# Editing a minibinder against a DUF2200 domain-containing protein

Target, a DUF2200 domain-containing protein: MASASRRGPSGAPAHRPLNRASMDKKPRIFTMSFGSVYPLYVQKAAKKGRTKEEVDEIVAWLTGYSGAQLQRAIDAAVDFETFFAHAPRMNPNAGLITGVVCGVRVEDVADPLMQKIRYLDKLIDELAKGKKMASILRQ

Starting binder: SEELLKTVTKEGFTVTVKRDGDIATIIVVDPDGNVTTVIVDKSKEVGGYLFVEILLPNGELVIEIDGKFLFFRLFDENDNEVIEDVVMVD

This is the structural model for those sequences.
């Protein structure tokens, strides 16, 4: 039987507070293919005059995926969980990435996979805000 | 100003996502021509998260905001997932 939230009035928004039991499901981003999101990162950068090559350089810095390895992961439609689990080498300086992404400080994210995703989100956000690559790629 | 982020058409459903600042507008046209407009205010998220379920005349729309991403899933009246896609809302 559908939950009560599925029986709201036709044409009007209806929603319920999230049930703690329903939070057993993985965050949606974990199971989305990396290739579904990657074009969004490129598009965000491009709107601010930054390049696909800069996005790829950020991904390579963070995860160790080379251009060819990255393309293979995209073509194989691996999800974010698999993408990060199979990263050739997570950068040891990733812990130097700090600051807020959508109201949450990346250094405070408890789930290790979510934190890696937020690291990438943060670096792409910095690229789109015009930060120089030398500053984005932490030393 | 309002920006068109994505339009997806599958199995007679069309989902259009537009954004203006923290406001995302999701418009669903079902196979019978019914139009449902959903307005989601990203500023209402808690911890970078917002979850909304909307009952449609011929199905259900689930919207989930997590970080910079808005995920949308459209289900038909038989609970089959017709559309699953993602946009950025930052």
């Amino acid at each position: 039987m559908a939950s009560a939230s599925r029986r709201g009035p036709s044409g009007a928004p209806a929603h319920r507070p999230l049930n703690r039991a329903s939070m057993d499901k993985k965050p949606r981003i974990f199971t989305m293919s990396f290739g579904s999101v990657y074009p969004l990162y490129v598009q965000k950068a491009a709107k601010k005059g930054r390049t696909k090559e800069e996005v790829d350089e950020i991904v390579a810095w963070l995860t160790g995926y080379s251009g060819a390895q990255l393309q293979r992961a995209i073509d194989a439609a691996v999800d974010f969980e698999t993408f990060f689990a199979h990263a050739p080498r997570m950068n040891p300086n990733a812990g130097l990435i700090t600051g807020v992404v959508c109201g949450v400080r990346v250094e405070d994210v408890a789930d290790p996979l979510m934190q890696k995703i937020r690291y990438l989100d943060k670096l792409i956000d910095e690229l789109a805000k015009g930060k120089k690559m030398a500053s984005i790629l932490r030393q | 100003s309002e920006e068109l982020l994505k339009t997806v058409t599958k199995e007679g459903f069309t989902v259009t996502v537009k954004r203006d600042g923290d406001i995302a507008t999701i418009i669903v046209v079902d196979p019978d021509g019914n139009v449902t407009t959903v307005i989601v205010d990203k500023s209402k998220e808690v911890g970078g998260y917002l979850f909304v379920e909307i009952l449609l005349p011929n199905g259900e729309l689930v919207i989930e905001i997590d970080g910079k991403f808005l995920f949308f899933r459209l289900f038909d009246e038989n609970d089959n997932e017709v559309i699953e896609d993602v946009v950025m809302v930052d």

Every structure and outcome here reflects a computed prediction of the interface, not a laboratory measurement.

## Round 1: arginine in place of Lys42, histidine in place of Asp66

With the starting design as the baseline, Arg42 and His66 together lowered predicted affinity. The binder's Lys42, in a loop, had made no consistent contact, while Asp66 on strand 6 had formed a salt bridge with target Arg118. The variant could not be placed reliably on the target, so disruption of that pairing was only a plausible cause. Neither edit was kept.

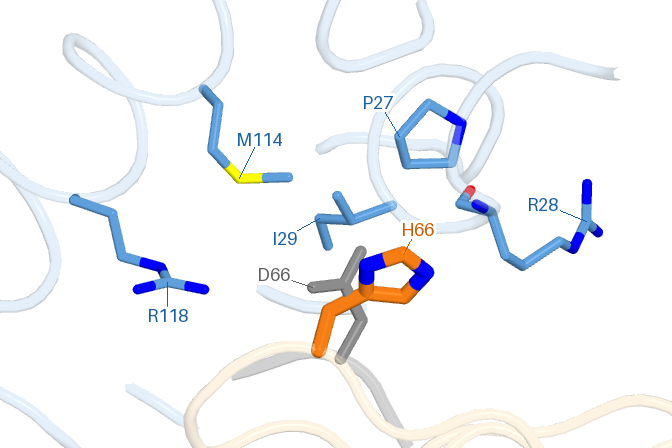
Histidine (orange) in place of binder Asp66 (gray), with target residues including Met114 and Arg118 in blue. Only one of the repeated predictions is pictured each time, with dashes for its possible hydrogen bonds; some don't hold up in repeat predictions, and the text doesn't count them.

## Round 2: aspartate in place of Gly47, serine in place of Asp85

The binder with Asp47 and Ser85 was expected to bind far less avidly than the starting design. Its loop residue Gly47 had grazed target Val104, and Asp85 on strand 8 had lacked a regular partner. No dependable pose emerged. Glycine allows backbone shapes that other residues resist, so the loop may have suffered, but neither edit was tested alone. Both were dropped.

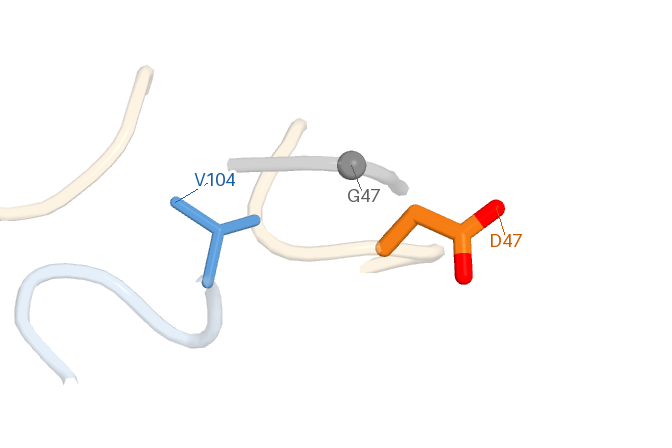
Aspartate in place of binder Gly47, with target Val104.

## Round 3: alanine in place of Glu45, methionine in place of Asp66

Once Ala45 and Met66 were introduced, predicted binding was far poorer. The binder gave up a glutamate that had brushed target Cys102 from a loop, along with the aspartate that had paired with target Arg118. Without a trustworthy pose, the loss could not be divided between them. The starting design remained.

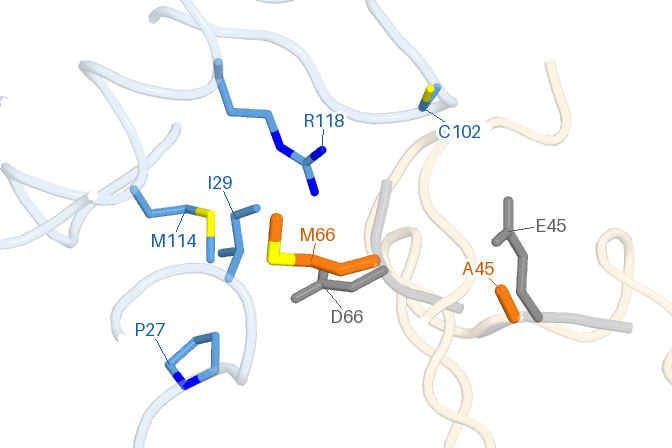
Alanine and methionine in place of binder Glu45 and Asp66, with target Cys102, Met114 and Arg118.

## Round 4: asparagine in place of Asp66

With Asn66, the binder's computed affinity stayed about where it was. The salt bridge to target Arg118 became a hydrogen bond, and the asparagine rested against target Met114. Binder Glu64 also traded its salt bridge with target Arg28 for packing and a hydrogen bond to that residue's backbone. A neutral polar group apparently sufficed at position 66, but the edit was not adopted in this round.

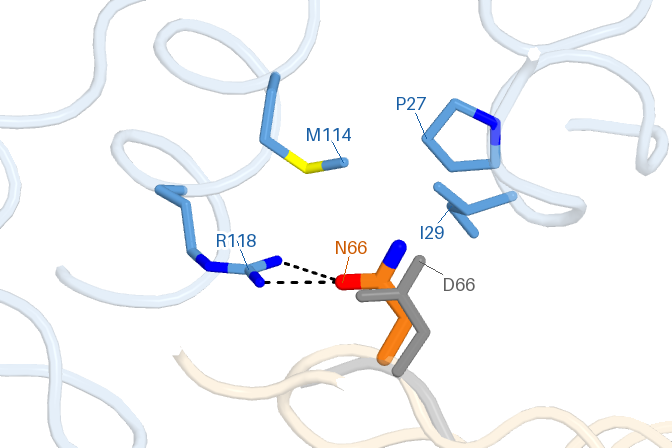
Asparagine in place of binder Asp66, with target Met114 and Arg118.

## Round 5: tyrosine in place of Leu55

What Tyr55 produced was essentially unaltered binding in the prediction. On strand 5, leucine had skimmed target Arg6, Gly8 and Pro9, whereas tyrosine found no lasting partner. In a shifted pose, binder Arg73 gained a salt bridge with target Asp24 and binder Val86 left target Leu40, changes that may have cancelled out. Leucine stayed.

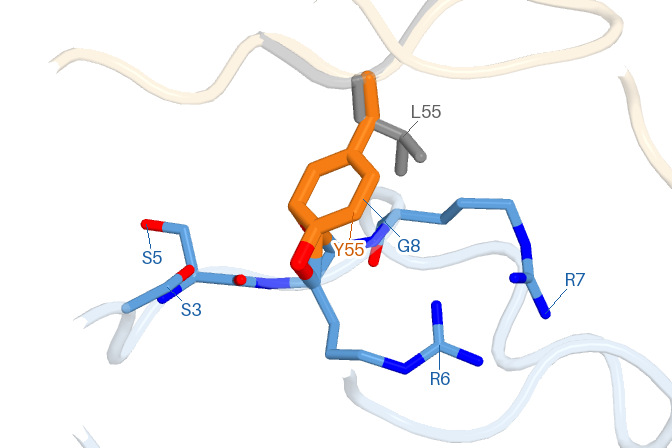
Tyrosine in place of binder Leu55, with target Arg6, Arg7 and Gly8.

## Round 6: methionine in place of Asp66

The Met66 variant, modelled with the target, was seemingly a weaker binder and was set aside. It yielded no reliable pose, but methionine cannot match the hydrogen bonding that aspartate and asparagine offered target Arg118. Read alongside round 4, this suggested that a well-placed polar contact mattered more than charge.

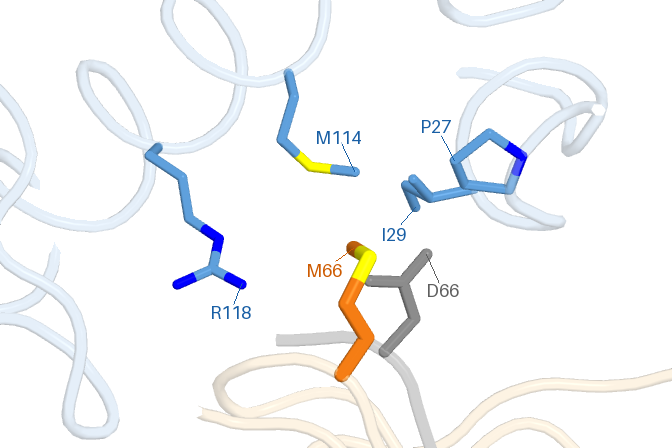
Methionine in place of binder Asp66, with target Met114 and Arg118.

## Round 7: phenylalanine in place of Lys68

Against the starting design, Phe68 raised predicted affinity greatly. The binder's loop lysine had touched target Cys102 while holding its positive charge near target Lys44. Phenylalanine lay against both, and also against target Val101, Asp121 and Asp125. Broader packing and relief from repulsion probably outweighed the contacts with target Ile29 and Tyr41 that binder Phe69 and Met88 respectively lost as the pose moved. This became the best design so far.

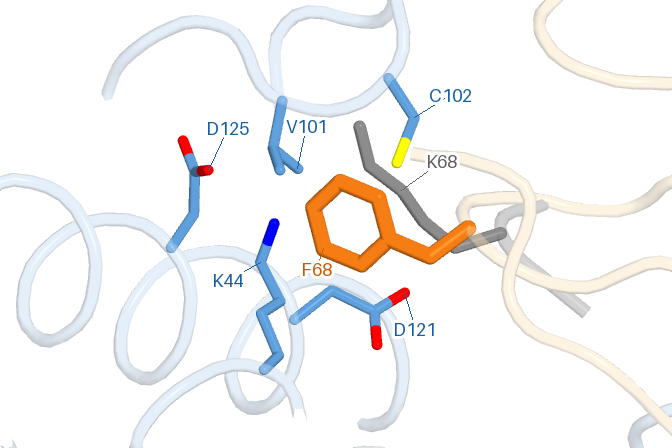
Phenylalanine in place of binder Lys68, with target Lys44, Val101, Cys102, Asp121 and Asp125.

## Round 8: valine in place of Ile26, leucine in place of Met88

The binder with Val26 and Leu88 was predicted to bind more avidly than the best design so far. Position 26, on strand 3, had no regular target contact before or after. On strand 8, Leu88 kept methionine's packing against target Leu40 and Lys44 and added Gln43. The pose adjusted, and binder Gly48 formed a hydrogen bond with target Cys102, backbone to backbone. Either edit could have helped, and both were carried forward.

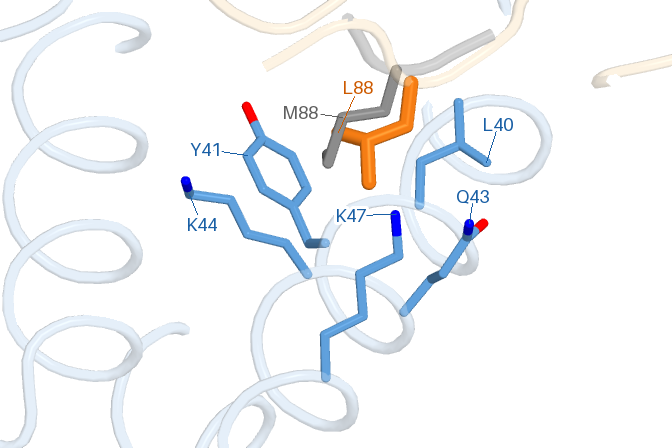
Leucine in place of binder Met88, with target Leu40, Gln43 and Lys44.

## Round 9: arginine in place of Phe68

When Arg68 was introduced, modelled binding was poorer. Arginine formed salt bridges with target Asp121 and Asp125, but lost the ring's contact with target Val101 and returned a positive charge to the vicinity of target Lys44. The binder's Gly48 hydrogen bond disappeared, and its Phe69 left target Leu40 and Tyr41. The new salt bridges apparently could not repay those costs, so Phe68 stayed.

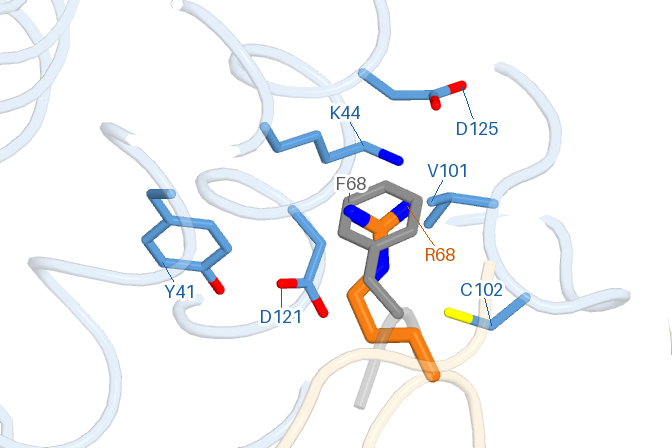
Arginine in place of binder Phe68, with target Lys44, Asp121 and Asp125.

## Round 10: proline in place of Asp90

With Pro90, the binder's predicted affinity fell steeply. Its terminal aspartate had leaned on target Lys44 and formed a salt bridge with it, whereas proline held no steady contact in an altered pose. Both the missing charge and proline's constrained backbone could have contributed. The edit was dropped.

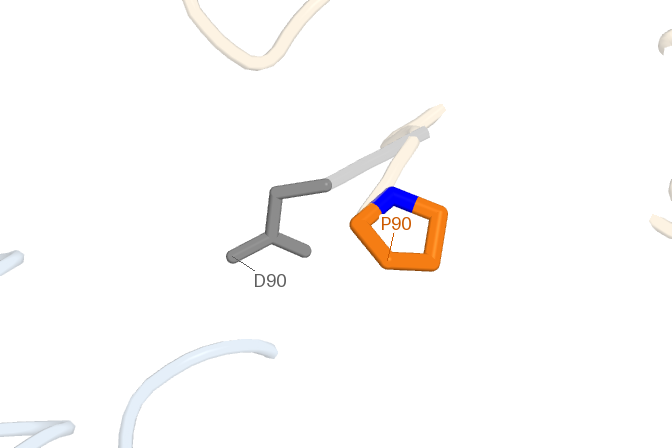
Proline in place of binder Asp90, with the old binder laid onto the new pose and no target residue near enough to draw.

## Round 11: histidine in place of Phe69

What His69 produced was much weaker computed binding. From strand 7, phenylalanine had covered a hydrophobic patch made of target Ile29, Val37, Leu40 and Tyr41. Histidine packed only against Ile29, although it hydrogen-bonded to Tyr41, and the binder's Gly48 bond was lost. The smaller, more polar ring probably suited this greasy surface poorly. Phe69 was retained.

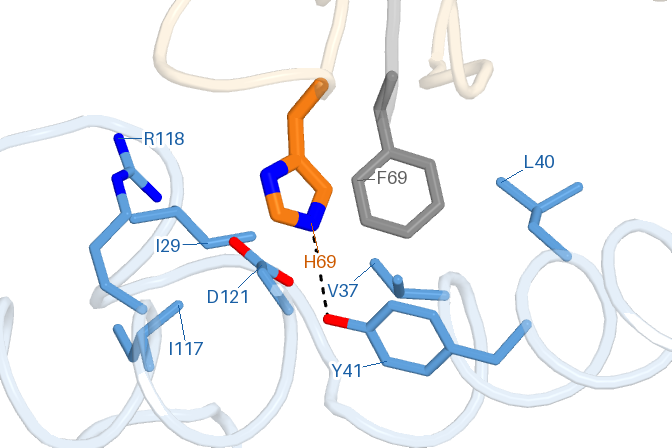
Histidine in place of binder Phe69, with target Ile29, Val37, Leu40 and Tyr41.

## Round 12: lysine in place of Gly59, tyrosine in place of Val86

Modelled in complex, the variant with Lys59 and Tyr86 appeared a far weaker binder. On strand 8, Tyr86 preserved valine's contacts with target Met32 and Leu40 and added packing and a hydrogen bond with target Ser36. Position 59, on strand 6, engaged the target in neither form. Although the pose shifted and binder Phe71 left target Arg28, the contacts did not explain so large a loss. Neither edit was kept.

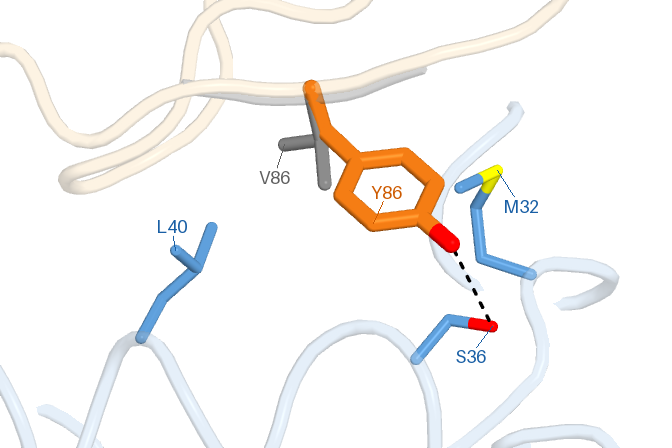
Tyrosine in place of binder Val86, with target Met32, Ser36 and Leu40 and the old binder laid onto the new pose.

## Round 13: histidine in place of Phe68, glutamate in place of Leu88

Relative to the best design so far, His68 and Glu88 sharply lowered predicted affinity. Histidine hydrogen-bonded to the backbone of target Asp121 but lost target Val101. Glutamate formed a salt bridge with target Lys44 but lost target Leu40 and Gln43. The binder's Gly48 bond also vanished. Together the edits seemed to exchange valuable packing for less useful polar contacts, and both were discarded.

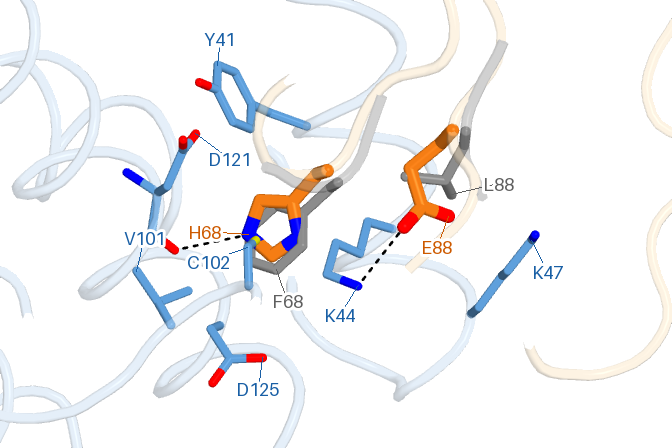
Histidine and glutamate in place of binder Phe68 and Leu88, with target Lys44, Val101 and Asp121.

## Round 14: asparagine in place of Asp66

The binder with Asn66 was expected to bind more avidly than the best design so far. As in round 4, a hydrogen bond replaced the salt bridge to target Arg118, which alone did not explain a gain. This time, however, the binder carried Val26, Phe68 and Leu88, and its pose shifted, suggesting that the edit's value depended on its surroundings. Asn66 was carried forward.

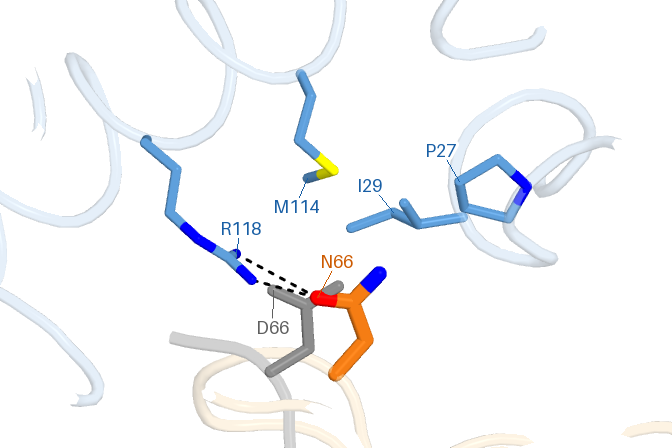
Asparagine in place of binder Asp66, with target Pro27, Ile29, Met114 and Arg118.

## Round 15: tyrosine in place of Ile39, tryptophan in place of Leu55

After Tyr39 and Trp55 were introduced, predicted binding was comparable. Position 39, on strand 4, remained without a stable partner. Leu55 had only grazed target Arg16, while tryptophan lay against target Arg6, Arg7 and Arg16. Extra contact near the target's amino terminus seemed to be worth little, and neither edit was adopted.

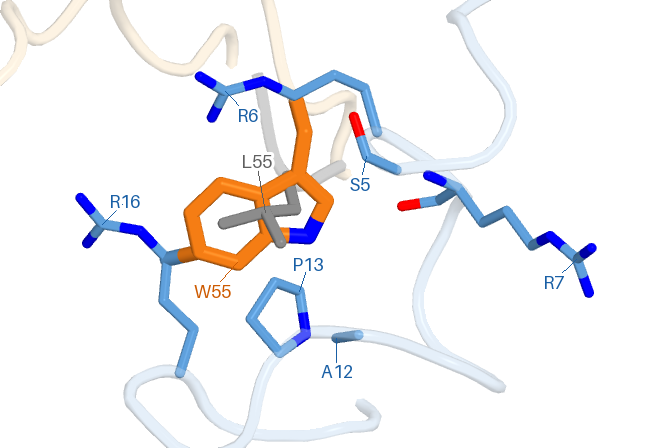
Tryptophan in place of binder Leu55, with target Arg6, Arg7 and Arg16.

## Round 16: leucine in place of Phe51, threonine in place of Ile54

With Leu51 and Thr54, both on strand 5, the binder's computed affinity held roughly steady. Phe51 had made only glancing contact with target Ala21, which leucine lost, and position 54 had no consistent contact either way. These side chains probably contributed little to the interface. The edits were not kept.

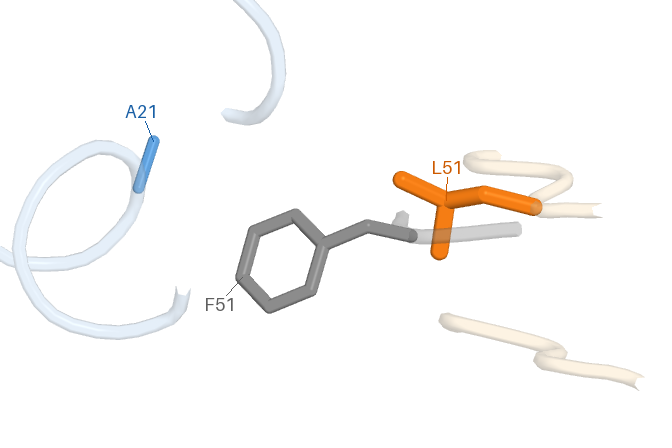
Leucine in place of binder Phe51, with target Ala21.

## Round 17: leucine in place of Phe71

Leu71 produced practically unaltered binding in the prediction. On strand 7, it maintained phenylalanine's packing against target Arg28 and Met32 but not Ile29. As the pose moved, the backbone of binder Gly48 switched its hydrogen bond from target Cys102 to Arg118. A smaller hydrophobic side chain appeared adequate, but Phe71 stayed.

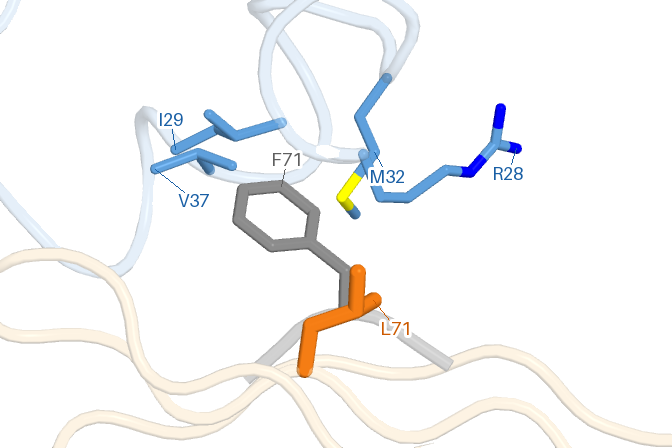
Leucine in place of binder Phe71, with target Arg28, Ile29 and Met32.

## Round 18: asparagine in place of Thr37, tyrosine in place of Pro57

The modelled variant with Asn37 and Tyr57 seemed no different as a binder. Neither original residue had held a steady contact. Asn37, on strand 4, gained none, and Tyr57, in a loop, merely brushed target Gly11 and Ala12, presumably too lightly to matter. Both edits were left out.

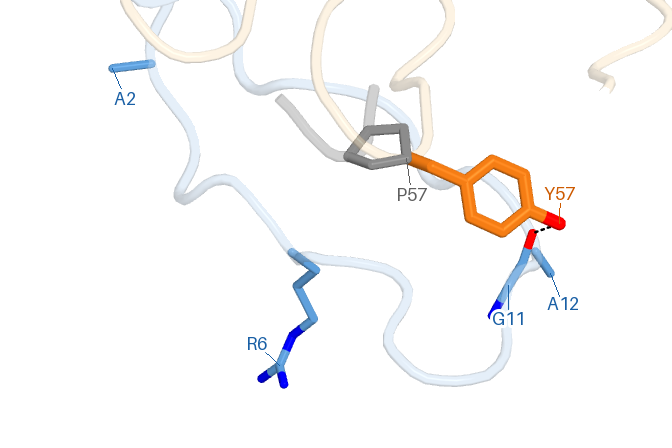
Tyrosine in place of binder Pro57, with target Gly11 and Ala12.

## The overall best design

The design from round 14 ranked highest, with a confidently modelled interface and far better predicted binding than the start. It carried valine in place of Ile26, asparagine in place of Asp66, phenylalanine in place of Lys68 and leucine in place of Met88.

Final binder: SEELLKTVTKEGFTVTVKRDGDIATVIVVDPDGNVTTVIVDKSKEVGGYLFVEILLPNGELVIEINGFFLFFRLFDENDNEVIEDVVLVD

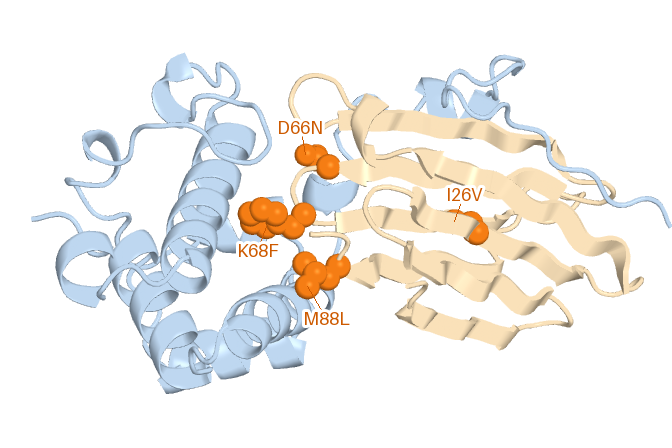
The final complex, with the target pale blue, the binder pale orange and side chains that differ from the start as orange spheres.

## What this target wants from a binder

The predictions favored a hydrophobic center built on adjacent phenylalanines. Binder Phe68 lay between target Lys44, Val101, Cys102, Asp121 and Asp125, while binder Phe69 covered target Ile29, Val37, Leu40 and Tyr41. Nearby, binder position 71 accepted phenylalanine or leucine. Its Val86 and Leu88 extended the packing over target Leu40, although neither position was edited alone.

Around that center, the predictions favored asparagine at binder position 66 to meet target Arg118, with aspartate next best, and aspartate over proline at position 90. The best design also joined the backbones of binder Gly48 and target Cys102. Its acidic residues paired Glu60 and Asp79 with target Arg20, and Glu84 with target Arg28, though no edit tested their worth.

On the binder, the predictions disfavored positive charge at 68, histidine at 69 and methionine at 66. Aspartate at 47, histidine at 66 or 68, tyrosine at 86 and glutamate at 88 appeared only in losing pairs, so the evidence against each was less direct. Edits on strand 5 changed little. Overall, preserving the central packing was favored over adding salt bridges or hydrogen bonds at its expense.